# Reshaping a Minibinder Against a 2OG-Fe(II) Oxygenase

A single arginine gave this binding site its most distinctive feature: a positive charge at the rim of a surface that was otherwise largely greasy, with exposed strand backbone alongside. The target was a bacterial 2OG-Fe(II) oxygenase, a member of a family that uses iron and 2-oxoglutarate to oxidize its substrates. The binder was a 65-residue minibinder. Structures and binding effects alike were computed from modelled interfaces; nothing was measured.

Target sequence: MPACALPSPTRDSQSSGISCRRRSLPRSRQRPGIGRGKDRVERSDIRGDRTLWLDEHSPAPAEVALWHTLETLRVALNESTYLGLFAFEGHYALYPPGAFYRRHRDRLRDDDARVLSCVIYLNEAWTAADGGALRLHVSQNEMSDIVPVGGTLVCFLADRYEHEVLPAARERLAVTGWFRRRE

Starting binder: MKKIDKSKVKTYLFDTETGEIKEASEEEARELAKKNKDVFIKYQIGDIAFIHDGNSYSIDFPFED

Backbone model:
């Protein structure tokens, strides 16, 4: 099952990350990362999403196909580039209507193993009128607004591109993550 | 702010069952991804990639028309 098909393949919310996320809201097992993702919505002027980290060793049923596609992509990218991608880590990012994430770059230091930022959209029937674009600043004078249509995966080098999440008129769901190199 | 120039975009097919990525014309890639749910379109510009399945591909193209 392809990862881009996964974002919209199930109508059963019990098996989706949304259901798991709501039940797991009190969970405090957090991995360090940009923005210090939490199970609760942060009401800051910086980011308004709620996060729930994926666990590759205990995937929800709906996540199994996602992990398969991410592994296929990792291998394919390593064969066609020299990025040295070793593993994927990521979390659900759930934005209530009106929530946003200010312009930022995923921080990298020499000891930060994150190589490739990836966002996988899980929304159904999304249109540009709903808002919620990922605004990717590709250079000083160029940008691309990516509408968060389910079945879309966006990848970019984690240390290069500032980006922001624009507010949407409806709930917006994505998996946000990184391919990491071996430390 | 201006959209990314489409002439700088390379188009590929990504077979999610085998892992094969190969260059294709955009027209060829759109046609094949519509026919096969396991084949995705990959658009690449520099270090940025967009990967779409054939079912959601036709809604919006993330670069200029």
């Amino acid at each position: 099952m392809p990862a881009c098909a996964l974002p919209s393949p199930t109508r059963d919310s019990q098996s989706s990350g949304i259901s798991c996320r709501r039940r797991s809201l009190p969970r405090s097992r957090q991995r360090p990362g940009i923005g210090r993702g939490k199970d609760r919505v942060e009401r800051s002027d910086i980011r308004g999403d709620r996060t729930l980290w994926l666990d590759e060793h205990s995937p929800a049923p709906a996540e199994v196909a996602l992990w398969h596609t991410l592994e296929t992509l990792r291998v394919a990218l390593n064969e066609s580039t020299y990025l040295g991608l070793f593993a994927f880590e990521g979390h659900y990012a759930l934005y209530p209507p009106g929530a946003f994430y200010r312009r930022h770059r995923d921080r990298l230091r020499d000891d930060d193993a994150r190589v490739l930022s990836c966002v996988i959209y899980l929304n159904e029937a999304w249109t540009a009128a709903d808002g919620g674009a990922l605004r990717l600043h590709v250079s000083q004078n160029e940008m691309s607004d990516i509408v968060p249509v389910g079945g879309t995966l966006v990848c970019f080098l984690a240390d290069r591109y500032e980006h922001e999440v624009l507010p949407a008129a409806r709930e917006r769901l994505a998996v946000t993550g990184w391919f990491r190199r071996r430390e | 702010m201006k959209k990314i120039d489409k002439s700088k975009v390379k188009t590929y097919l990504f077979d999610t069952e085998t892992g094969e990525i190969k260059e294709a014309s955009e027209e060829e890639a759109r046609e094949l991804a519509k026919k096969n749910k396991d084949v995705f379109i990959k658009y690449q510009i520099g270090d940025i990639a967009f990967i779409h399945d054939g079912n959601s591909y036709s809604i919006d193209f993330p670069f200029e028309d």

The arginine was Arg160 of the target, and the binder's Asp47 met it with a salt bridge. Nearby, binder strand 4 (Ile48 to His52) paired with the target strand containing Leu153 and Cys155. Binder Phe14 and Ile21 faced the target helix carrying Thr72, Leu73 and Ala76. Each mutant below was compared with the best design so far, beginning with this one.

## 1. A49D

With A49D, the binder was expected to bind less tightly, so the starting design stayed the best so far. Ala49 sat in strand 4, where its backbone paired with target Cys155. The model could not place Asp49 reliably. A likely reason is that a charged side chain suited this mostly nonpolar strand region poorly.

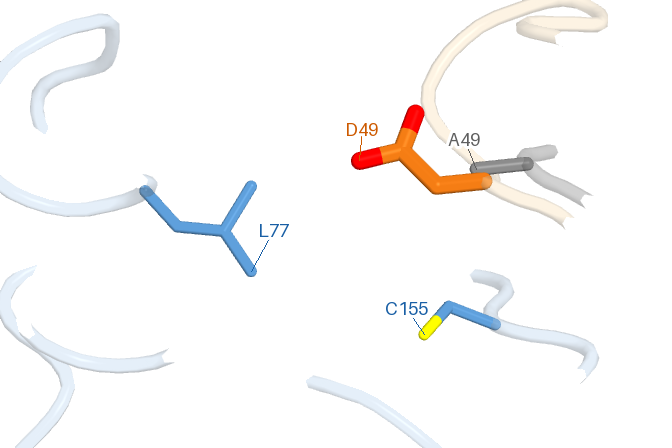
Close-up of A49D laid onto the earlier design's pose, with the old side chain in gray, the new one in orange and target residues Leu77 and Cys155 in blue. Throughout, dashed lines are the polar contacts of just the one model drawn; the description keeps to bonds found in a majority of the models.

## 2. D15E/A49N

The sequence containing D15E/A49N was predicted to bind the target more loosely, and it was set aside. Asp15, on strand 1, had only grazed target Thr72, while Ala49 again supplied the backbone pairing with Cys155. Neither new side chain was placed dependably. Asn49 is polar though uncharged, so polarity may have been the problem, but the two mutations were not separated.

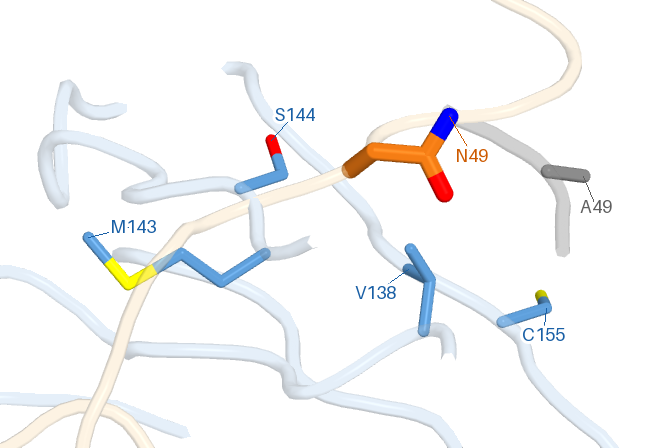
Close-up of A49N laid onto the earlier design's pose, with target residues Val138, Met143, Ser144 and Cys155.

## 3. G19D

For binding to the target, G19D was predicted to be detrimental, and the starting design was kept. Gly19 lay on strand 2, lightly touching target Thr72 and Ala76. The position of Asp19 was uncertain. Glycine has no side chain, so the added bulk and charge may have been hard to accommodate beside the helix.

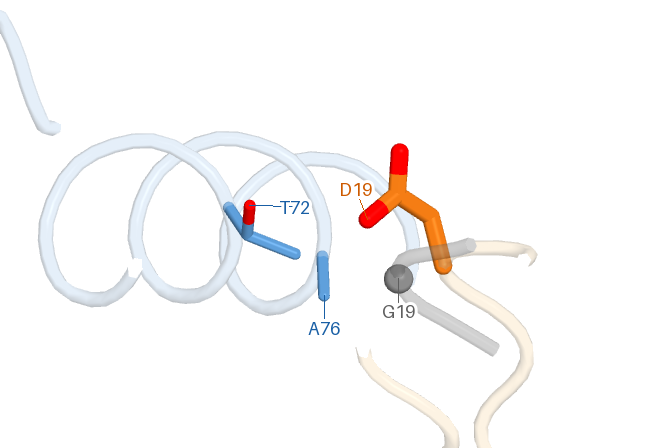
Close-up of G19D laid onto the earlier design's pose, with target residues Thr72 and Ala76.

## 4. I4F/I21L

Swapping in I4F/I21L gave what was predicted to be a far stronger binder, and this became the best design so far. Ile4, in the N-terminal loop, had rested against target Val138 and Ser144; Phe4 kept the Ser144 contact. Leu21 still covered Ala76, as Ile21 had. The pose shifted: Met1 reached Asp145, and the backbones of Lys2 and Thr16 formed hydrogen bonds to Ser144 and Thr72. Phe40 lost Pro2, and Ile48 lost Val138 and Phe156. Phe4's larger greasy surface may have helped, but the pair was tested together.

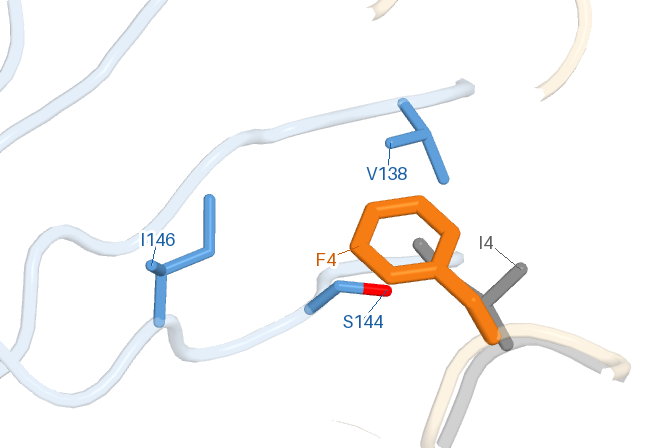
Close-up of I4F, with the old binder laid onto the new pose and target residues Val138, Ser144 and Ile146.

## 5. F50L/I51L

With F50L/I51L in place, the binder was predicted to underperform the best design so far by a wide margin, and it was dropped. In strand 4, Phe50 had lain against target Ile146 and Val154, while Ile51 had contacted Leu73 and Leu153 and paired with Leu153 through its backbone. Neither leucine had a reliable position. Both replacements were still greasy, so lost hydrophobicity alone does not explain the result.

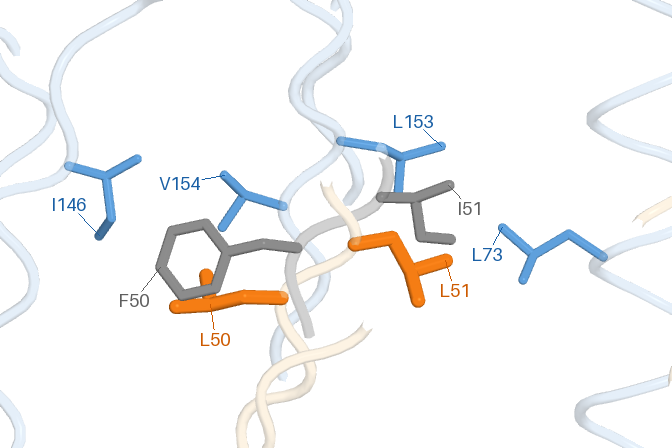
Close-up of I51L and F50L, with target residues Leu73, Ile146, Leu153 and Val154.

## 6. F14Y/K37A

With F14Y/K37A, predicted binding weakened greatly, and the mutant was not carried forward. Phe14, on strand 1, had pressed against target Thr72 and Leu73; Lys37, in a loop, had rested on Ile18. Neither replacement was placed with confidence. Tyrosine keeps the ring but adds a polar hydroxyl, which may have been unwelcome near Leu73. The loss of Lys37 could also have contributed.

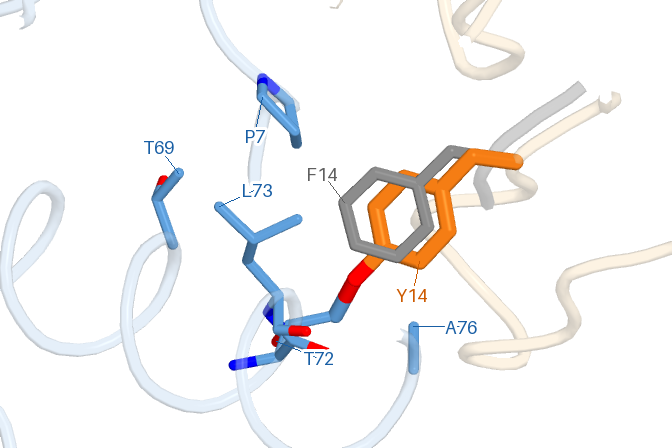
Close-up of F14Y, with target residues Pro7, Thr69, Thr72, Leu73 and Ala76.

## 7. M1R/D53G

With M1R/D53G, the binder was expected to bind far less tightly, so the design from mutant 4 remained the best. Met1 had touched target Met143, Ser144 and Asp145, whereas Arg1 came close to Arg135, where two positive charges would probably repel. Asp53 had paired its backbone with Gly151; Gly53 made only slight contact there. The pose also moved, costing Asp47 its hydrogen bond to Tyr161 and His52 its contacts with Thr152. The two mutations' effects could not be separated.

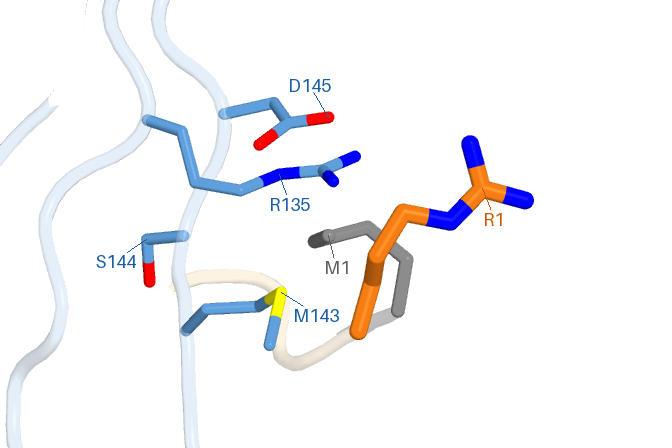
Close-up of M1R, with target residues Arg135, Met143, Ser144 and Asp145.

## 8. D5S/L21I/F61D/P62I

The sequence containing D5S/L21I/F61D/P62I was predicted to bind the target more tightly, and it became the best design so far. Asp5, Phe61 and Pro62 had all lacked steady target contacts. Ser5 still had none, and Asp61 only brushed Val147 and Val149, but Ile62 gained a backbone pairing with Val147. Ile21, restored to its original identity, still covered Ala76. In the shifted pose Asp53 gained contact with Gly151, while Thr16 lost its hydrogen bond to Thr72 and His52 its packing against Thr152. The new backbone pairing may have helped, but no single mutation can claim the gain.

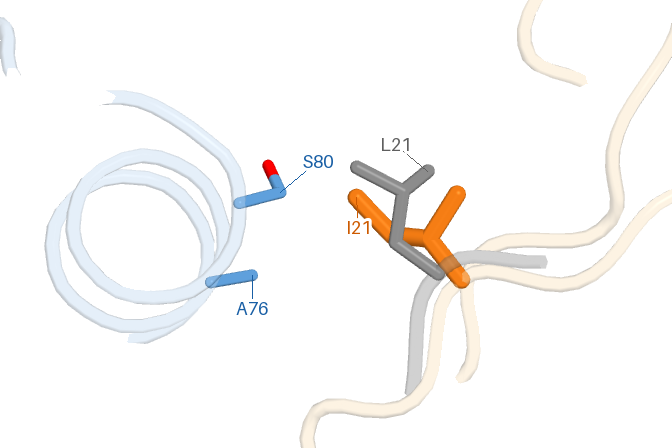
Close-up of L21I, with target residues Ala76 and Ser80.

## 9. M1R/I51M

For binding to the target, M1R/I51M was predicted to be strongly detrimental, and it was set aside. Met51 kept Ile51's contacts with Leu73 and Leu153, including the backbone pairing. Arg1 still touched Met143 but again sat near target Arg135, so like-charge repulsion is a plausible cause. Asp53 also lost its packing against Gly151. Met51 could not be cleared of blame, since it was not tested alone.

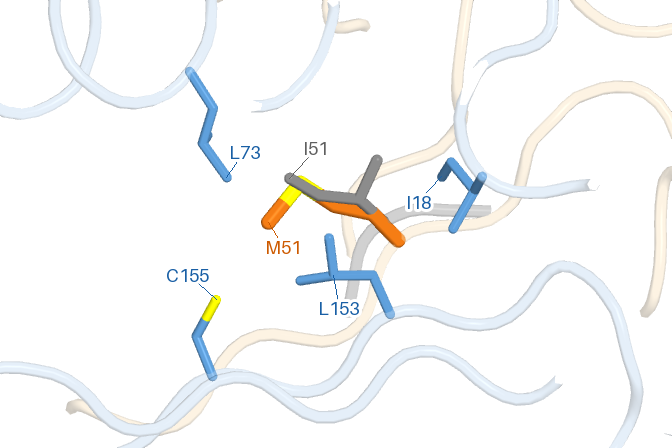
Close-up of I51M, with target residues Ile18, Leu73, Leu153 and Cys155.

## 10. F63P

Swapping in F63P gave a binder predicted to be weaker, and the design from mutant 8 was retained. Phe63, near the C-terminus, had lightly touched target Ser144 and Asp145; Pro63 grazed only Asp145. Elsewhere, Asp53 lost its backbone pairing and packing with Gly151 but gained contact with Ser15, and Thr16 regained its backbone hydrogen bond to Thr72. Losing the large aromatic side chain may have mattered.

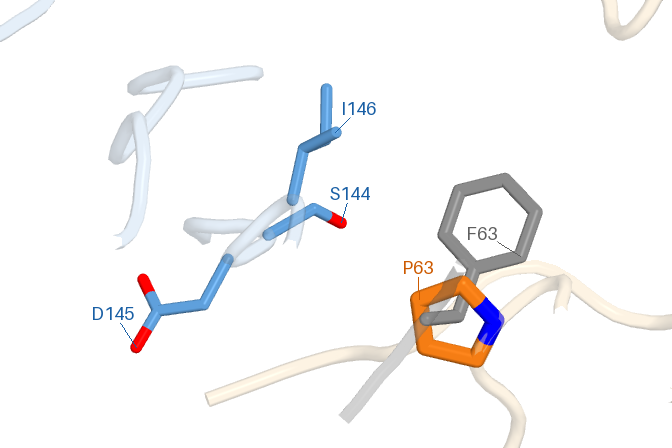
Close-up of F63P, with target residues Ser144, Asp145 and Ile146.

## 11. D61L/F63Y

With D61L/F63Y in place, the binder was predicted to underperform the best design so far by a large margin, and it was rejected. Leu61 settled against target Val147, a firmer contact than Asp61 had made, and His52 regained Thr152. Tyr63, however, lost Phe63's light touches on Ser144 and Asp145, and the pose shifted. These small changes do not account for so large a predicted drop.

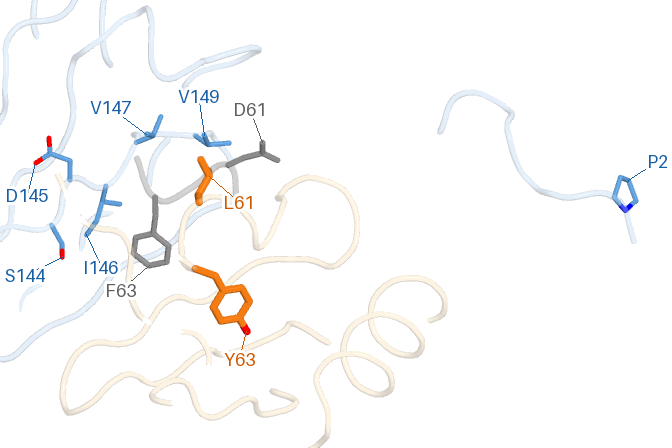
Close-up of D61L and F63Y, with target residues Pro2, Ser144, Asp145, Ile146, Val147 and Val149.

## 12. I51E

With I51E, predicted binding weakened greatly, and the mutant was discarded. Ile51 had filled a greasy spot between target Leu73 and Leu153, with its backbone paired to Leu153. Glu51 could not be positioned reliably. Here the mutation stood alone, and the likely reason is that a negative charge was poorly suited to those leucines.

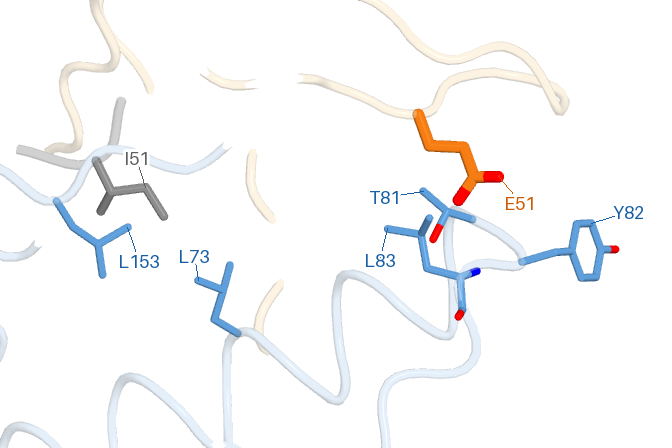
Close-up of I51E laid onto the earlier design's pose, with target residues Leu73, Thr81, Tyr82, Leu83 and Leu153.

## 13. D47E

With D47E, the binder was expected to bind far less tightly, and Asp47 was kept. Asp47 had formed a salt bridge with target Arg160 and both a hydrogen bond and packing with Tyr161. Glu47 made no lasting contact, the pose moved, and Phe4 lost Ser144. Glutamate carries the same charge on a longer side chain, so length, rather than charge, was probably at fault.

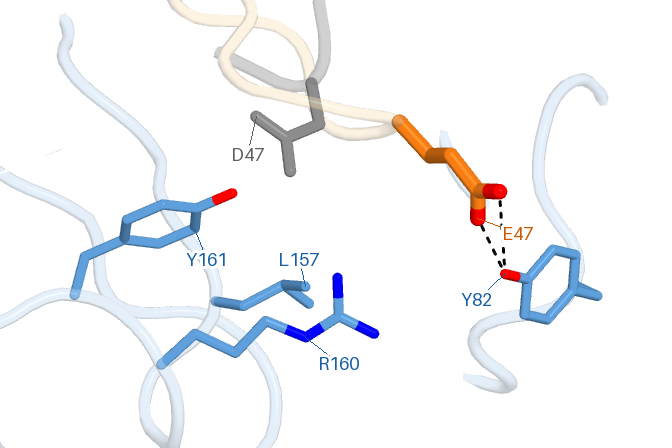
Close-up of D47E, with target residues Tyr82, Leu157, Arg160 and Tyr161.

## 14. F14M/F40Y

The sequence containing F14M/F40Y was predicted to bind the target much more loosely, and it was not adopted. Phe14 had lain against target Thr72 and Leu73, and Phe40, on strand 3, against Gly17 and Ile18. Neither new side chain was placed confidently. Met14 gave up an aromatic ring and Tyr40 added a polar group; either change could have hurt.

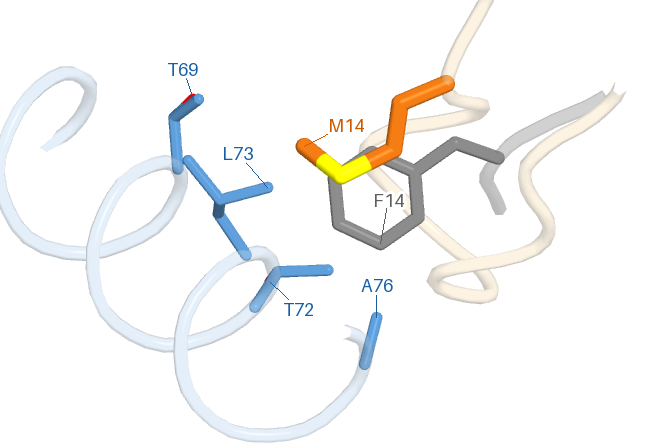
Close-up of F14M, with target residues Thr69, Thr72, Leu73 and Ala76.

## 15. F14M/F50L

For binding to the target, F14M/F50L was predicted to be strongly detrimental, and it was abandoned. Met14 lost steady contact with the target, while Leu50 kept Phe50's contacts with Ile146 and Val154. Thr16 lost a backbone hydrogen bond to His68, Ile21 lost Ala76, and Asp53 lost its pairing with Gly151. The missing ring at position 14 is a plausible cause, though Leu50 was not ruled out.

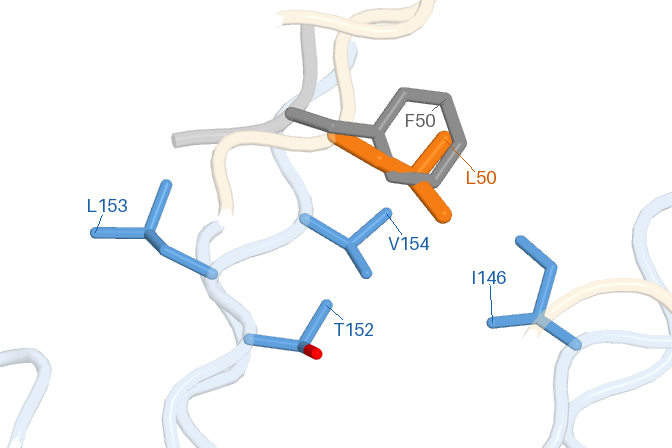
Close-up of F50L, with target residues Ile146, Thr152, Leu153 and Val154.

## 16. F50M

Swapping in F50M gave what was predicted to be a stronger binder, and it became the best design so far. Met50 touched the same target residues as Phe50, Ile146 and Val154. The gains came elsewhere: Lys2 paired its backbone with Asp145, Phe4 reached Leu136, and Thr16 regained its backbone hydrogen bond to Thr72. Methionine's flexible, greasy side chain may have suited this spot while letting the rest of the interface settle.

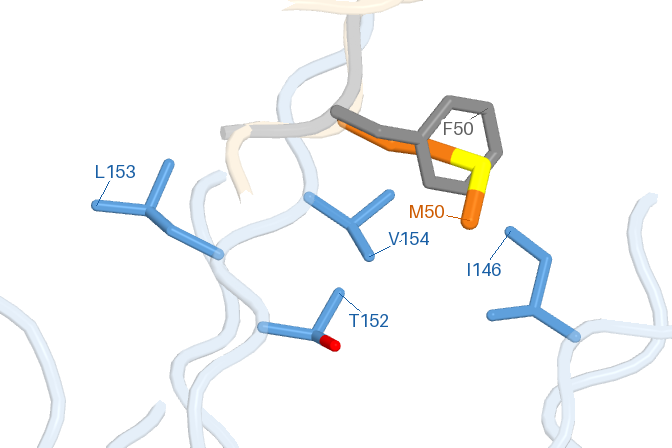
Close-up of F50M, with target residues Ile146, Thr152, Leu153 and Val154.

## 17. F40Y

With F40Y in place, the binder was predicted to underperform the best design so far by a wide margin, and Phe40 was retained. Phe40 had rested against target Gly17 and Ile18; Tyr40 instead hydrogen-bonded to the backbone of Ser15 and Ser16. The pose shifted, and Met1 exchanged Asp145 for Asn141, Glu142 and Met143. Lys2 lost its pairing with Asp145, and Phe4 lost Leu136. The added polar group probably did not repay the lost greasy contact.

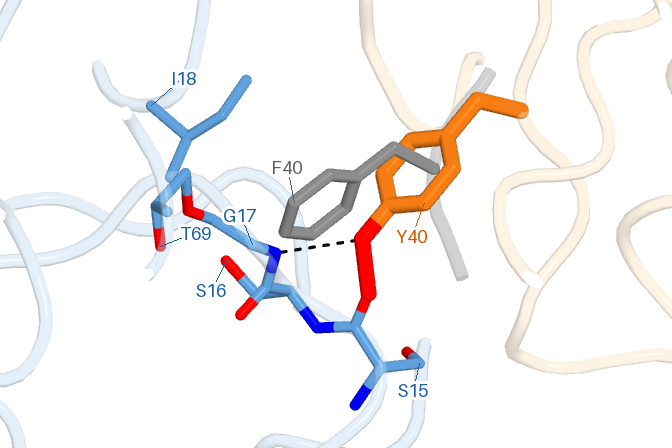
Close-up of F40Y, with target residues Ser15, Ser16, Gly17, Ile18 and Thr69.

## The overall best design

The best design overall was the one from mutant 16, predicted to bind far more tightly than the start. It differed from the start by I4F, D5S, F50M, F61D and P62I.

Final binder: MKKFSKSKVKTYLFDTETGEIKEASEEEARELAKKNKDVFIKYQIGDIAMIHDGNSYSIDDIFED

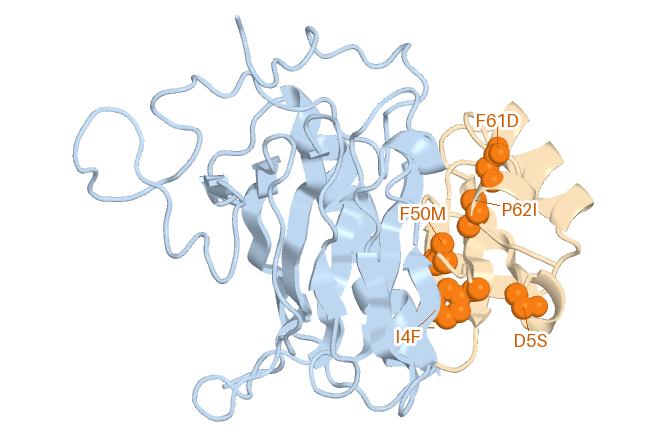
The whole final complex, with the target in pale blue, the binder in pale orange and the side chains that differ from the start as orange spheres.

## What this target wants from a binder

The predictions favored an aspartate at position 47, where it reached target Arg160 and Tyr161; even glutamate was predicted to be much worse.

Strand 4 called for greasy side chains and intact backbone pairing. Position 51 favored isoleucine against Leu73 and Leu153, and glutamate there was clearly disfavored. Leucine and methionine were tried only alongside other mutations. Position 50 favored methionine over phenylalanine, while leucine appeared only in losing pairs. Small Ala49 was preferred to aspartate and, less certainly, asparagine.

Phenylalanine was favored at position 40, beside Gly17 and Ile18, and probably at position 14, beside Thr72 and Leu73, though every change at 14 was paired. Phe4 belonged to a strongly favored pair and later reached Leu136, but its own share is unknown. Position 21 worked with either isoleucine or leucine against Ala76.

At the edges, the predictions advised against proline at position 63 and aspartate at position 19. Arginine at position 1, near target Arg135, is also best avoided, although both mutants carrying it had a second change.